# Substitutions in a minibinder against bacterial cytidine deaminase

The surface of bacterial cytidine deaminase considered here is a patchwork of helices and loops, with aromatic side chains, prolines and leucines among polar groups. The binder modelled against it is a helical protein of 93 residues. Every structure and every verdict on binding comes from prediction, not measurement.

Target sequence: MAGSDPLVAAARAAREHAVCDFSHFKVGAALETDTGEIISGCNIENATYGLTVCAERVAIFKALSEGRRSFRRIAVVADTSAPTPPCGACRQIIWEFCGDIPVVIANLSEITATLRMNELLPLPFDKRLLGG

Starting binder: RRTLREALERVAETGTREEIVRTLRRIRDQLDRYIRENPGASYAQIRVLADLDFYANEFSDPRAFLRREILRQEIELMGEQYPDVMDNFEVDV

Folding the sequences together gives this model.
């Protein structure tokens, strides 16, 4: 079932490229545009740890840097039996740039949860809070 | 001595922006030192460190600062995702 969803498949394939020499924990993510295009990413750890970027943010930043602006769902894949939802920082970024979209959480065999962003982040930052 | 979660909750409840930034950075630095001194960093440890750094930077800009209610939500989310780090790592703040 998870293998038949092209978004989950893309996230799973991207997971194999993870740069995770410190934790050895591979995460993949894939972002789907409103027109059905898929942009994927993987977690990238660095030696200072603080500049480590989660898979979800890699996918989103890649899509944005390519000029894409409208998205309808995101998938996250890790090799765990329990769901591995996005971390807090990633939830903020997903909300800001994607809005209230479904987040499909899967492992290597199956979809383990599907949640909406309003469930994952009940008090999102928005542009008014940044005071720009 | 407090757990990481307790230290964050305390400063989120009553801290000024400057106190929040200082505390986030102190905790980040202590976690960073611990990880470097104890090989085999977990994904959770790395994620918590990166989130602390992210929120410290967001609070440091007075034009784009986070509100304390949002910091409370973030602490809760980190505790849900990474309870071992949040509840077992002790910090000096």
């Amino acid at each position: 079932m998870a293998g038949s969803d092209p978004l989950v498949a893309a996230a799973r394939a991207a997971r194999e490229h993870a740069v995770c020499d410190f934790s050895h924990f591979k995460v993949g993510a894939a972002l789907e545009t409103d027109t059905g295009e898929i942009i994927s990413g993987c977690n990238i750890e660095n030696a200072t740890y603080g500049l480590t970027v989660c898979a979800e943010r890699v996918a989103i930043f890649k899509a944005l840097s390519e000029g894409r602006r409208s998205f309808r769902r995101i998938a996250v894949v890790a090799d765990t039996s329990a769901p591995t939802p996005p971390c807090g920082a990633c939830r903020q970024i997903i909300w800001e740039f994607c809005g209230d979209i479904p987040v499909v959480i899967a492992n290597l065999s199956e979809i383990t949860a599907t949640l909406r962003m309003n469930e994952l982040l009940p008090l999102p930052f928005d542009k008014r809070l940044l005071g720009g | 001595r407090r757990t990481l979660r307790e230290a964050l909750e305390r400063v989120a409840e009553t801290g000024t922006r400057e106190e929040i930034v200082r505390t986030l950075r102190r905790i980040r630095d202590q976690l960073d030192r611990y990880i470097r001194e104890n090989p085999g960093a977990s994904y959770a440890q790395i994620r918590v460190l990166a989130d602390l750094d992210f929120y410290a930077n967001e609070f440091s800009d007075p034009r784009a600062f986070l509100r304390r209610e949002i910091l409370r939500q973030e602490i809760e989310l980190m505790g849900e995702q990474y309870p071992d780090v949040m509840d077992n790592f002790e910090v000096d703040v």

Each trial is compared with the parent sequence, the best design up to that point. Substitutions are always in the binder.

## Trial 1: S42H/A64W

S42H/A64W makes the modelled interaction weaker. Both loop positions receive larger rings, but neither the starting binder nor the variant is placed reliably on the target, so contacts cannot explain the result. The parent sequence stays.

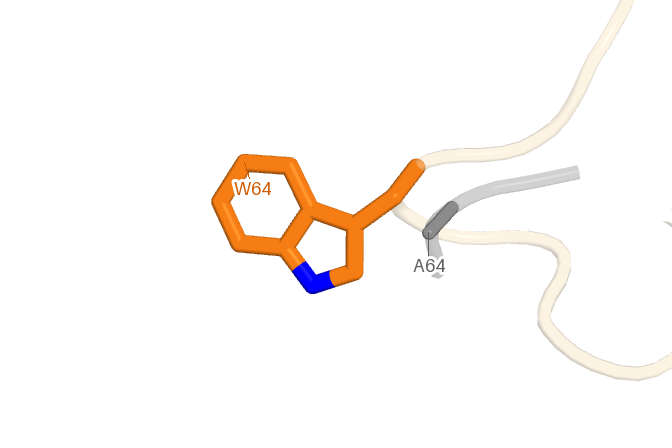
A64W, with the old binder laid onto the new pose and no target residue near enough to draw; close-ups show old side chains in gray, new ones in orange and target residues in blue. Each close-up shows one of several predicted models, with close polar atoms joined by dashes; the text goes by what most predictions agree on, which may be fewer bonds.

## Trial 2: I70Y/E74Q

With I70Y/E74Q, computed binding goes down. Helix 4 gains a phenol ring and loses a negative charge, while the binder's position remains uncertain. The pair is dropped.

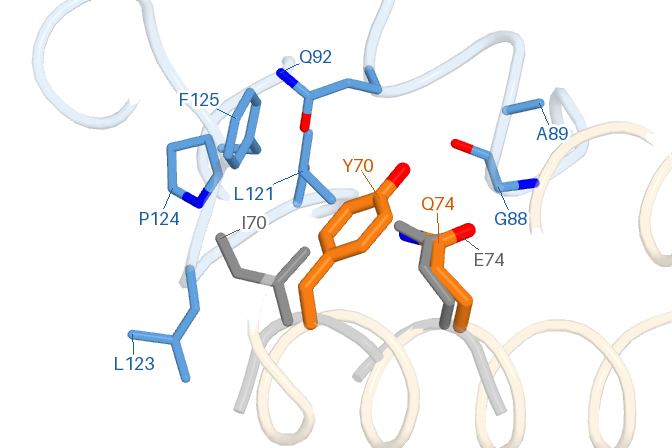
I70Y/E74Q with target G88, Q92, L121, L123 and F125.

## Trial 3: L49I

L49I leaves computed binding about level and is not kept. It only moves the branch point of a hydrophobic side chain in helix 3, and the docking is still unresolved.

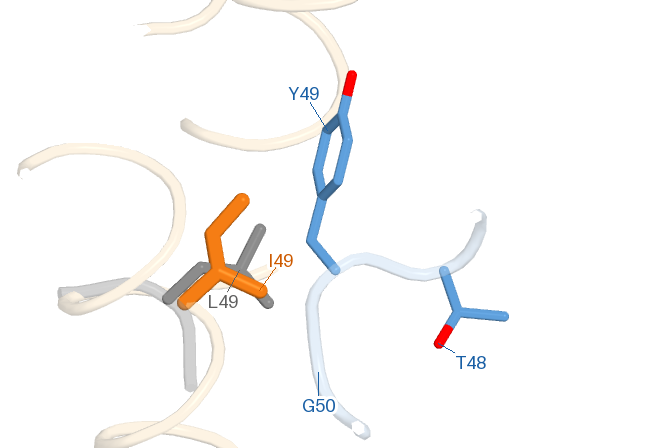
L49I with target T48, Y49 and G50.

## Trial 4: Y55T/Q73I

The predicted effect of Y55T/Q73I is negative. Helix 3 loses an aromatic ring and helix 4 an amide, with no dependable geometry to show which matters. The starting binder remains the parent sequence.

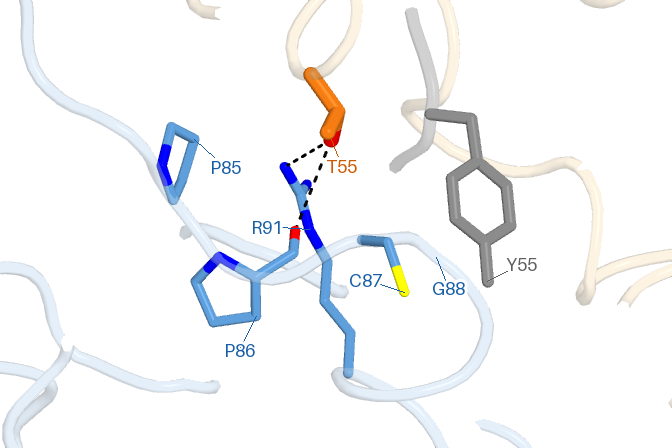
Y55T with target P85 to G88 and R91, the old binder laid onto the new pose.

## Trial 5: I35M/A41P/F65W/I70Y

I35M/A41P/F65W/I70Y strengthens the modelled interaction, and the binder now takes up a defined position. M35 in helix 2 and the loop residue P41 both rest against target Y49. Y70 in helix 4 hydrogen-bonds to the backbone of target G88 and lies against target Q92, while W65, in a loop, makes no lasting contact.

Methionine and proline offer nonpolar surfaces that suit a tyrosine ring, and Y70 adds a hydroxyl that isoleucine lacks. Either feature could help, but none is isolated here. All four substitutions are carried forward.

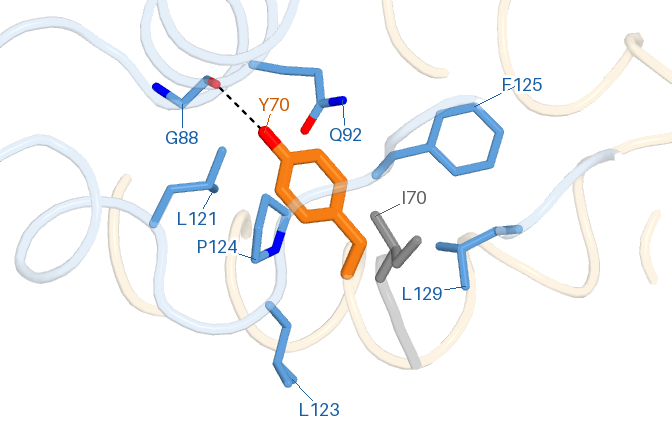
I70Y with target G88, Q92, L123, F125 and L129.

## Trial 6: R36A/A50V/D51Y/D53E

Computed binding falls sharply with R36A/A50V/D51Y/D53E, and the defined placement is lost. In the parent sequence, R36 of helix 2 hydrogen-bonds to the backbone of target A47. In helix 3, A50 sits against target G50, D53 grazes that same glycine, and D51 brushes target C87 and A89. Losing the arginine's bond or crowding the helix face may be responsible. The set is discarded.

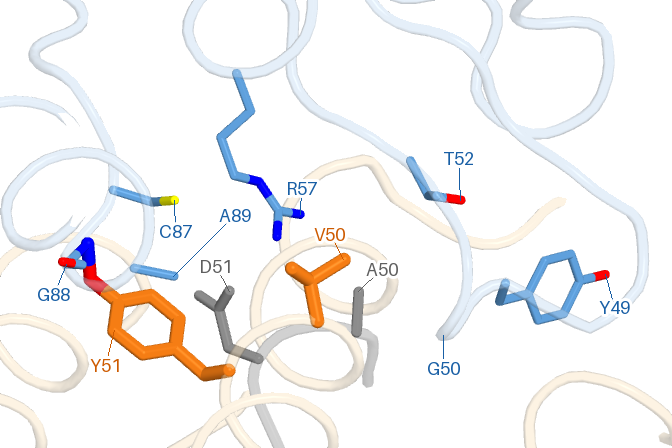
A50V/D51Y with target G50, T52, R57, C87 and A89.

## Trial 7: I46K

I46K alone makes the modelled interaction much weaker and is rejected. In helix 3, I46 nestles among target F22, S23, Y49 and T52, whereas the lysine variant has no reliable placement. A charged amine is probably costly to bury in this partly aromatic site.

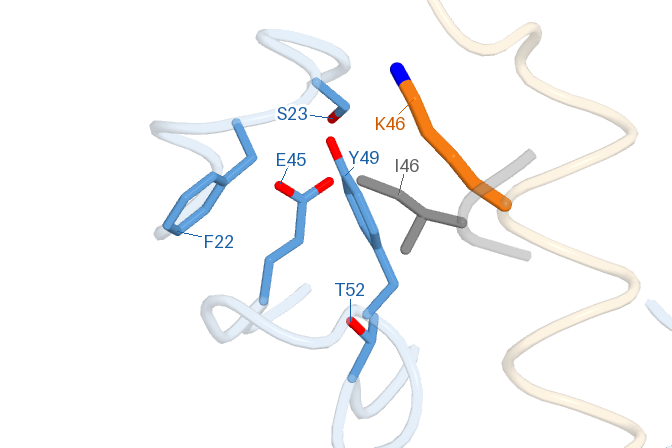
I46K with target F22, S23, E45, Y49 and T52.

## Trial 8: Q73N/Q81F

Q73N/Q81F, both in helix 4, has a negative predicted effect. Q73 hydrogen-bonds to the backbone of target L123, but the shorter N73 only skims target P122. Q81 bonds to the backbone of target P85 and P86, while F81 simply leans on target P85. Shorter reach at one position or added bulk at the other could account for the decline. Neither is retained.

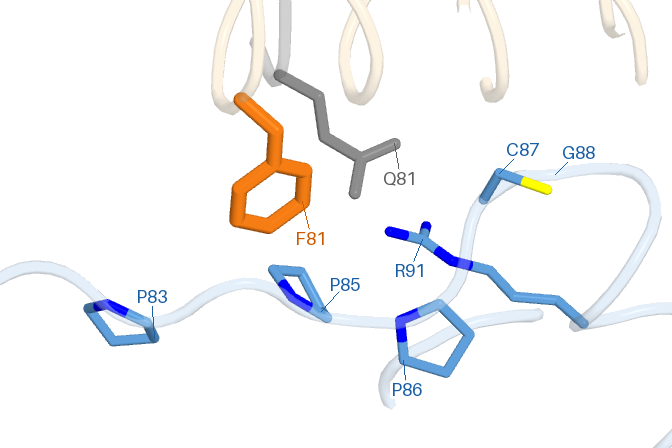
Q81F with target P83, P85, P86 and R91.

## Trial 9: Y55V/Q81A

Computed binding is essentially unchanged by Y55V/Q81A, so the parent sequence stands. Y55 in helix 3 gives up its hydrogen bond to the backbone of target A89, and Q81 its bonding to target P85 and P86. Neither replacement holds a contact, but binder Y82 settles against target C87. That contact may compensate, or the lost bonds may contribute little.

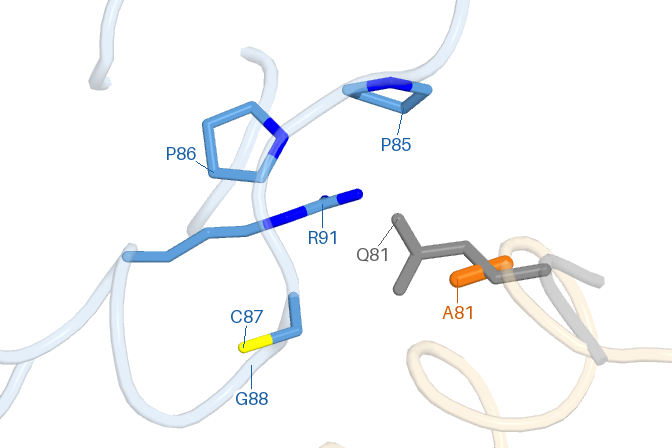
Q81A with target P85, P86 and C87.

## Trial 10: L49F/Q73N/Q81E/Y82R

L49F/Q73N/Q81E/Y82R greatly weakens the modelled interaction and leaves the docking uncertain. In the parent sequence, L49 of helix 3 lies against target Y49, both glutamines bond to target backbone, and the loop residue Y82 lightly touches target C87. The variant combines extra bulk, a shorter amide and new charges, whose effects cannot be separated. It is set aside.

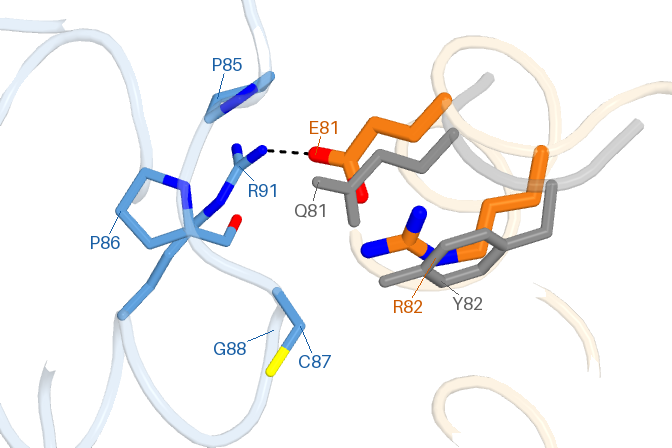
Q81E/Y82R with target P85, P86, C87 and R91.

## Trial 11: R47Q/A50K

With R47Q/A50K in helix 3, computed binding goes up. R47 lies near the similarly positive target R57, whereas neutral Q47 just reaches target C87. Position 50 trades contact with target G50 for target T52, although the lysine is itself close to target R57, so charge relief is an incomplete explanation.

Elsewhere, binder D51 gains hydrogen bonds to the backbone of target G88 and A89, binder F54 meets target Q92, and binder E74 eases away from target G88. Helix 3 may be seated better overall. Both substitutions enter the parent sequence.

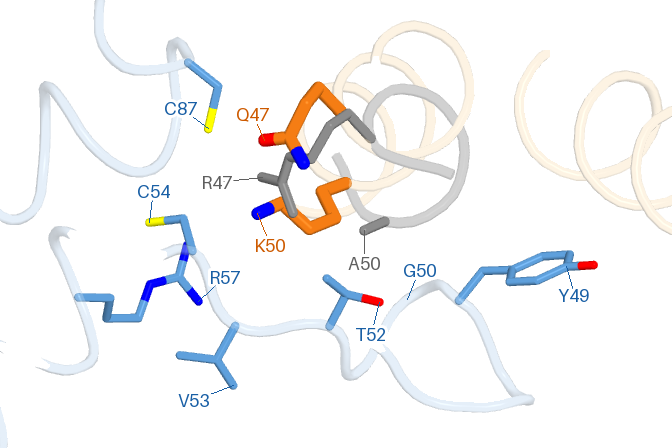
R47Q/A50K with target G50, T52, R57 and C87.

## Trial 12: Y43T/I46L/Y70F/Q73L

The predicted effect of Y43T/I46L/Y70F/Q73L is strongly negative, with no trustworthy placement. In helix 3 of the parent sequence, Y43 covers target F25 and V27, and I46 meets target E45 and T52. In helix 4, Y70 lies against target L123, F125 and L129, and Q73 against target P122. Removing the ring at position 43 is a plausible cause, though any of the others could contribute. None is kept.

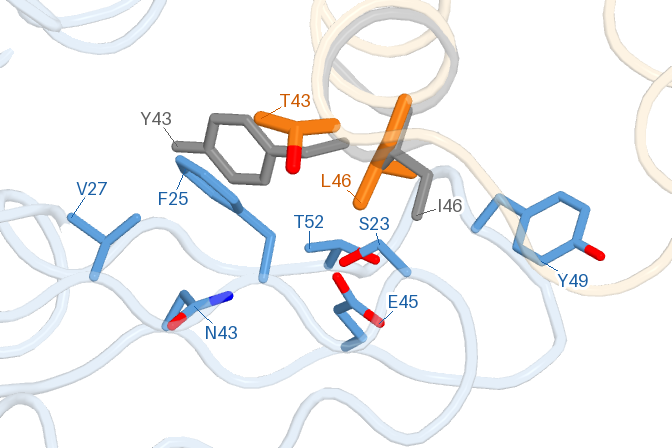
Y43T/I46L with target F25, V27, E45 and T52, the variant laid onto the earlier design's pose.

## Trial 13: R28S

R28S has a neutral predicted effect and is not adopted. Neither side chain at this helix 2 position engages the target consistently, which probably explains the tolerance. Binder W65 loses a contact with target L129 at no evident cost.

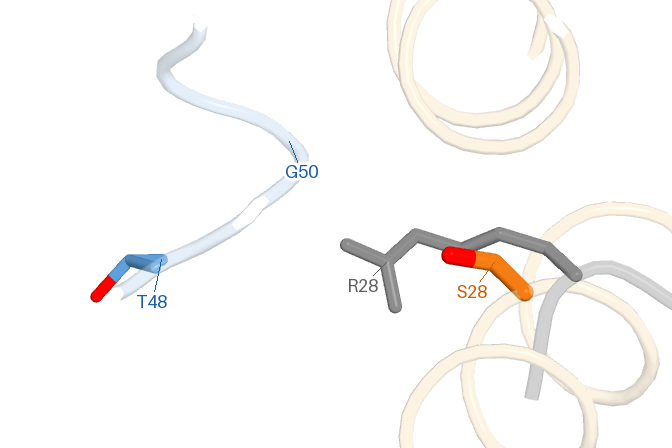
R28S with target T48 and G50.

## Trial 14: E74Q

The modelled interaction gets stronger with E74Q, which is carried forward. In helix 4, E74 grazes target G88, and Q74 grazes target L121 as well. Binder D51 gains contact with target C87, binder Y70 shifts from target L123 to P124, and binder Q73 leaves target P122.

A neutral amide may be easier than a carboxylate to hold beside this uncharged patch. The same substitution is part of the unfavorable pair in trial 2, suggesting that its value depends on the surrounding sequence.

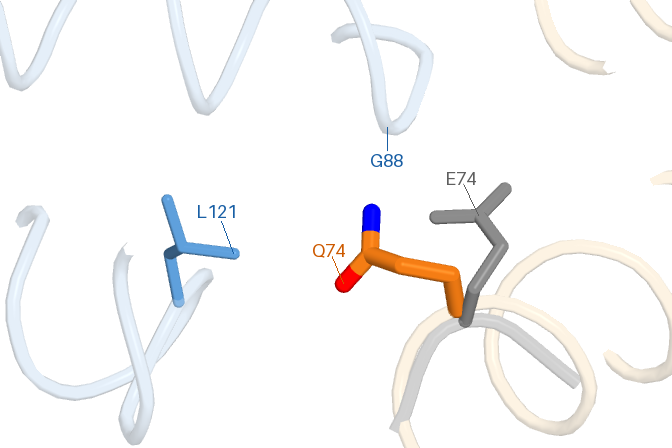
E74Q with target G88 and L121.

## Trial 15: I46K/D51L

I46K/D51L sends computed binding far down, and the binder's position becomes unclear. In helix 3, I46 contacts target E45, Y49 and T52, while D51 touches target C87 and bonds to the backbone of target G88 and A89. A leucine side chain cannot form those bonds, but I46K is already damaging alone, so the cost of D51L is unknown. The parent sequence is unchanged.

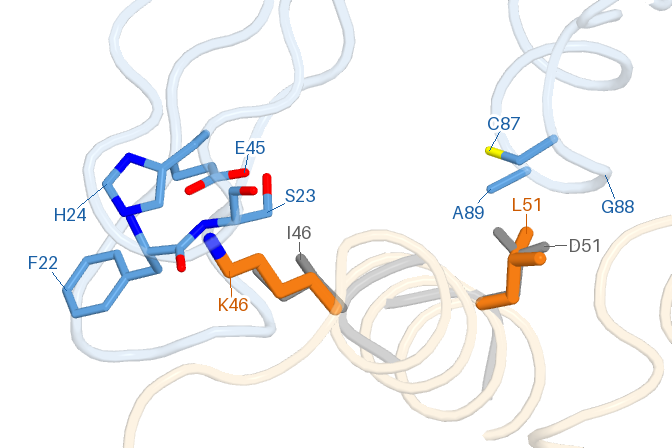
I46K/D51L with target F22, E45, C87, G88 and A89, the variant laid onto the earlier design's pose.

## Trial 16: R67A/L77T

R67A/L77T has a large positive predicted effect, and both substitutions are kept. The loop residue R67 presses on target L129, whereas A67 only brushes target F125 and L129. In helix 4, L77 lies against target R91, whereas T77 makes light contact with target G88 and R91.

Meanwhile, binder R63 gains contact with target L130, and binder Y70 with target L129. The smaller side chains may let their neighbors fit more closely, although neither substitution can be credited alone.

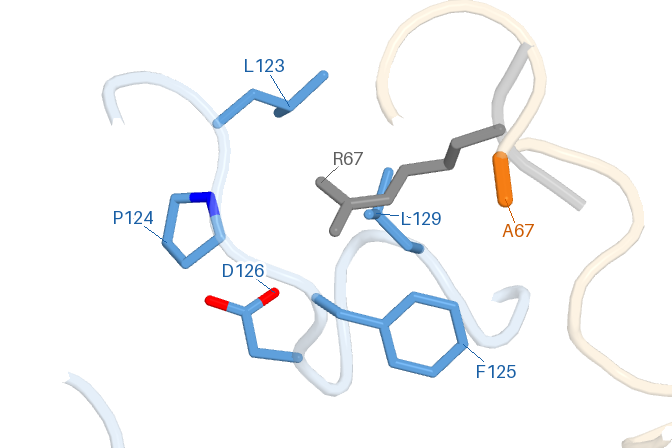
R67A with target L123, F125, D126 and L129.

## Trial 17: F54H/Q81F

Under F54H/Q81F, the modelled interaction becomes much weaker. F54 in helix 3 contacts target A89, Q92 and I93, and the smaller, more polar H54 no longer reaches that isoleucine. In helix 4, F81 replaces backbone hydrogen bonds to target P85 and P86 with packing against target P85 and R91. Binder Q47 closes on target C87, while binder D51 shifts its packing from that cysteine to target G88.

Poorer hydrophobic cover at position 54 may matter, as may the bulk of F81, which also accompanies the decline in trial 8. The pair is rejected.

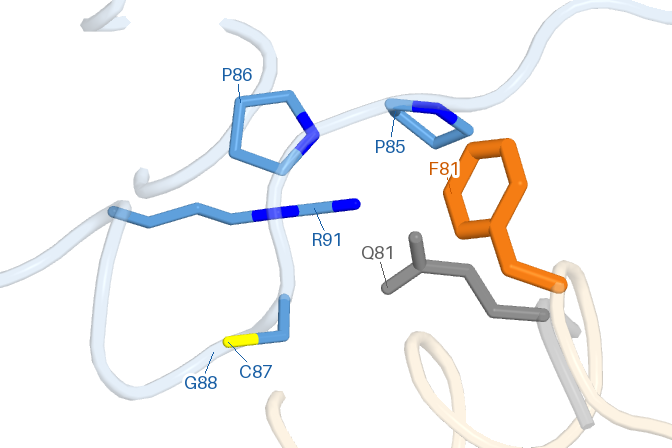
Q81F with target P85, P86, C87 and R91.

## The final design

The best design is the one from trial 16, carrying I35M/A41P/R47Q/A50K/F65W/R67A/I70Y/E74Q/L77T. Its computed binding is far above that of the starting binder, and its interface is predicted with confidence.

Final binder: RRTLREALERVAETGTREEIVRTLRRIRDQLDRYMRENPGPSYAQIQVLKDLDFYANEFSDPRAWLAREYLRQQIETMGEQYPDVMDNFEVDV

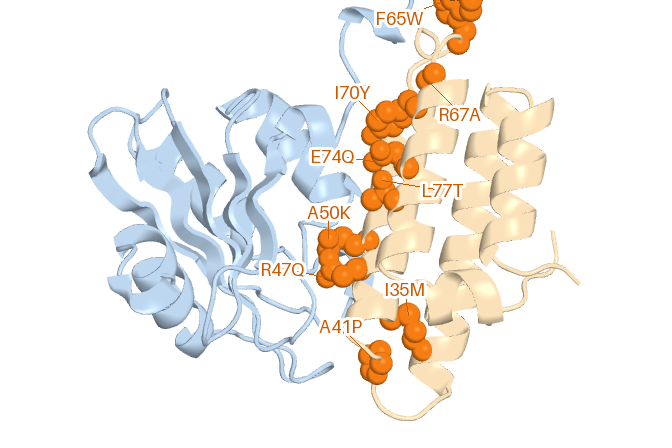
The whole final complex, with the target in pale blue, the binder in pale orange and side chains that differ from the start as orange spheres.

## What the predictions favor

The predictions favor nonpolar side chains around target Y49, supplied by binder M35, P41 and L49, with binder R36 bonding to the backbone of target A47. Nearby, binder Y43 covers target F25 and V27, and binder I46 fits against target E45 and T52. Aromatic rings also serve the other side of the site: binder F54 on target A89, Q92 and I93, and binder Y70 on target L123 to F125 and L129. Binder E58, R63 and A64 extend this patch over target F125 and L130.

Polar side chains meet exposed backbone, with binder D51 at target G88, binder Q73 at target L123 and binder Q81 at target P85 and P86, although the last appears dispensable in trial 9. The models prefer a neutral amide at binder position 74, the pairing of Q47 with K50, and small residues at 67 and 77 together.

The clearest thing to avoid is lysine at binder position 46. Evidence from combined substitutions, which is less certain, also argues against histidine at 54, phenylalanine at 81, asparagine at 73 and bulky uncharged residues at 51.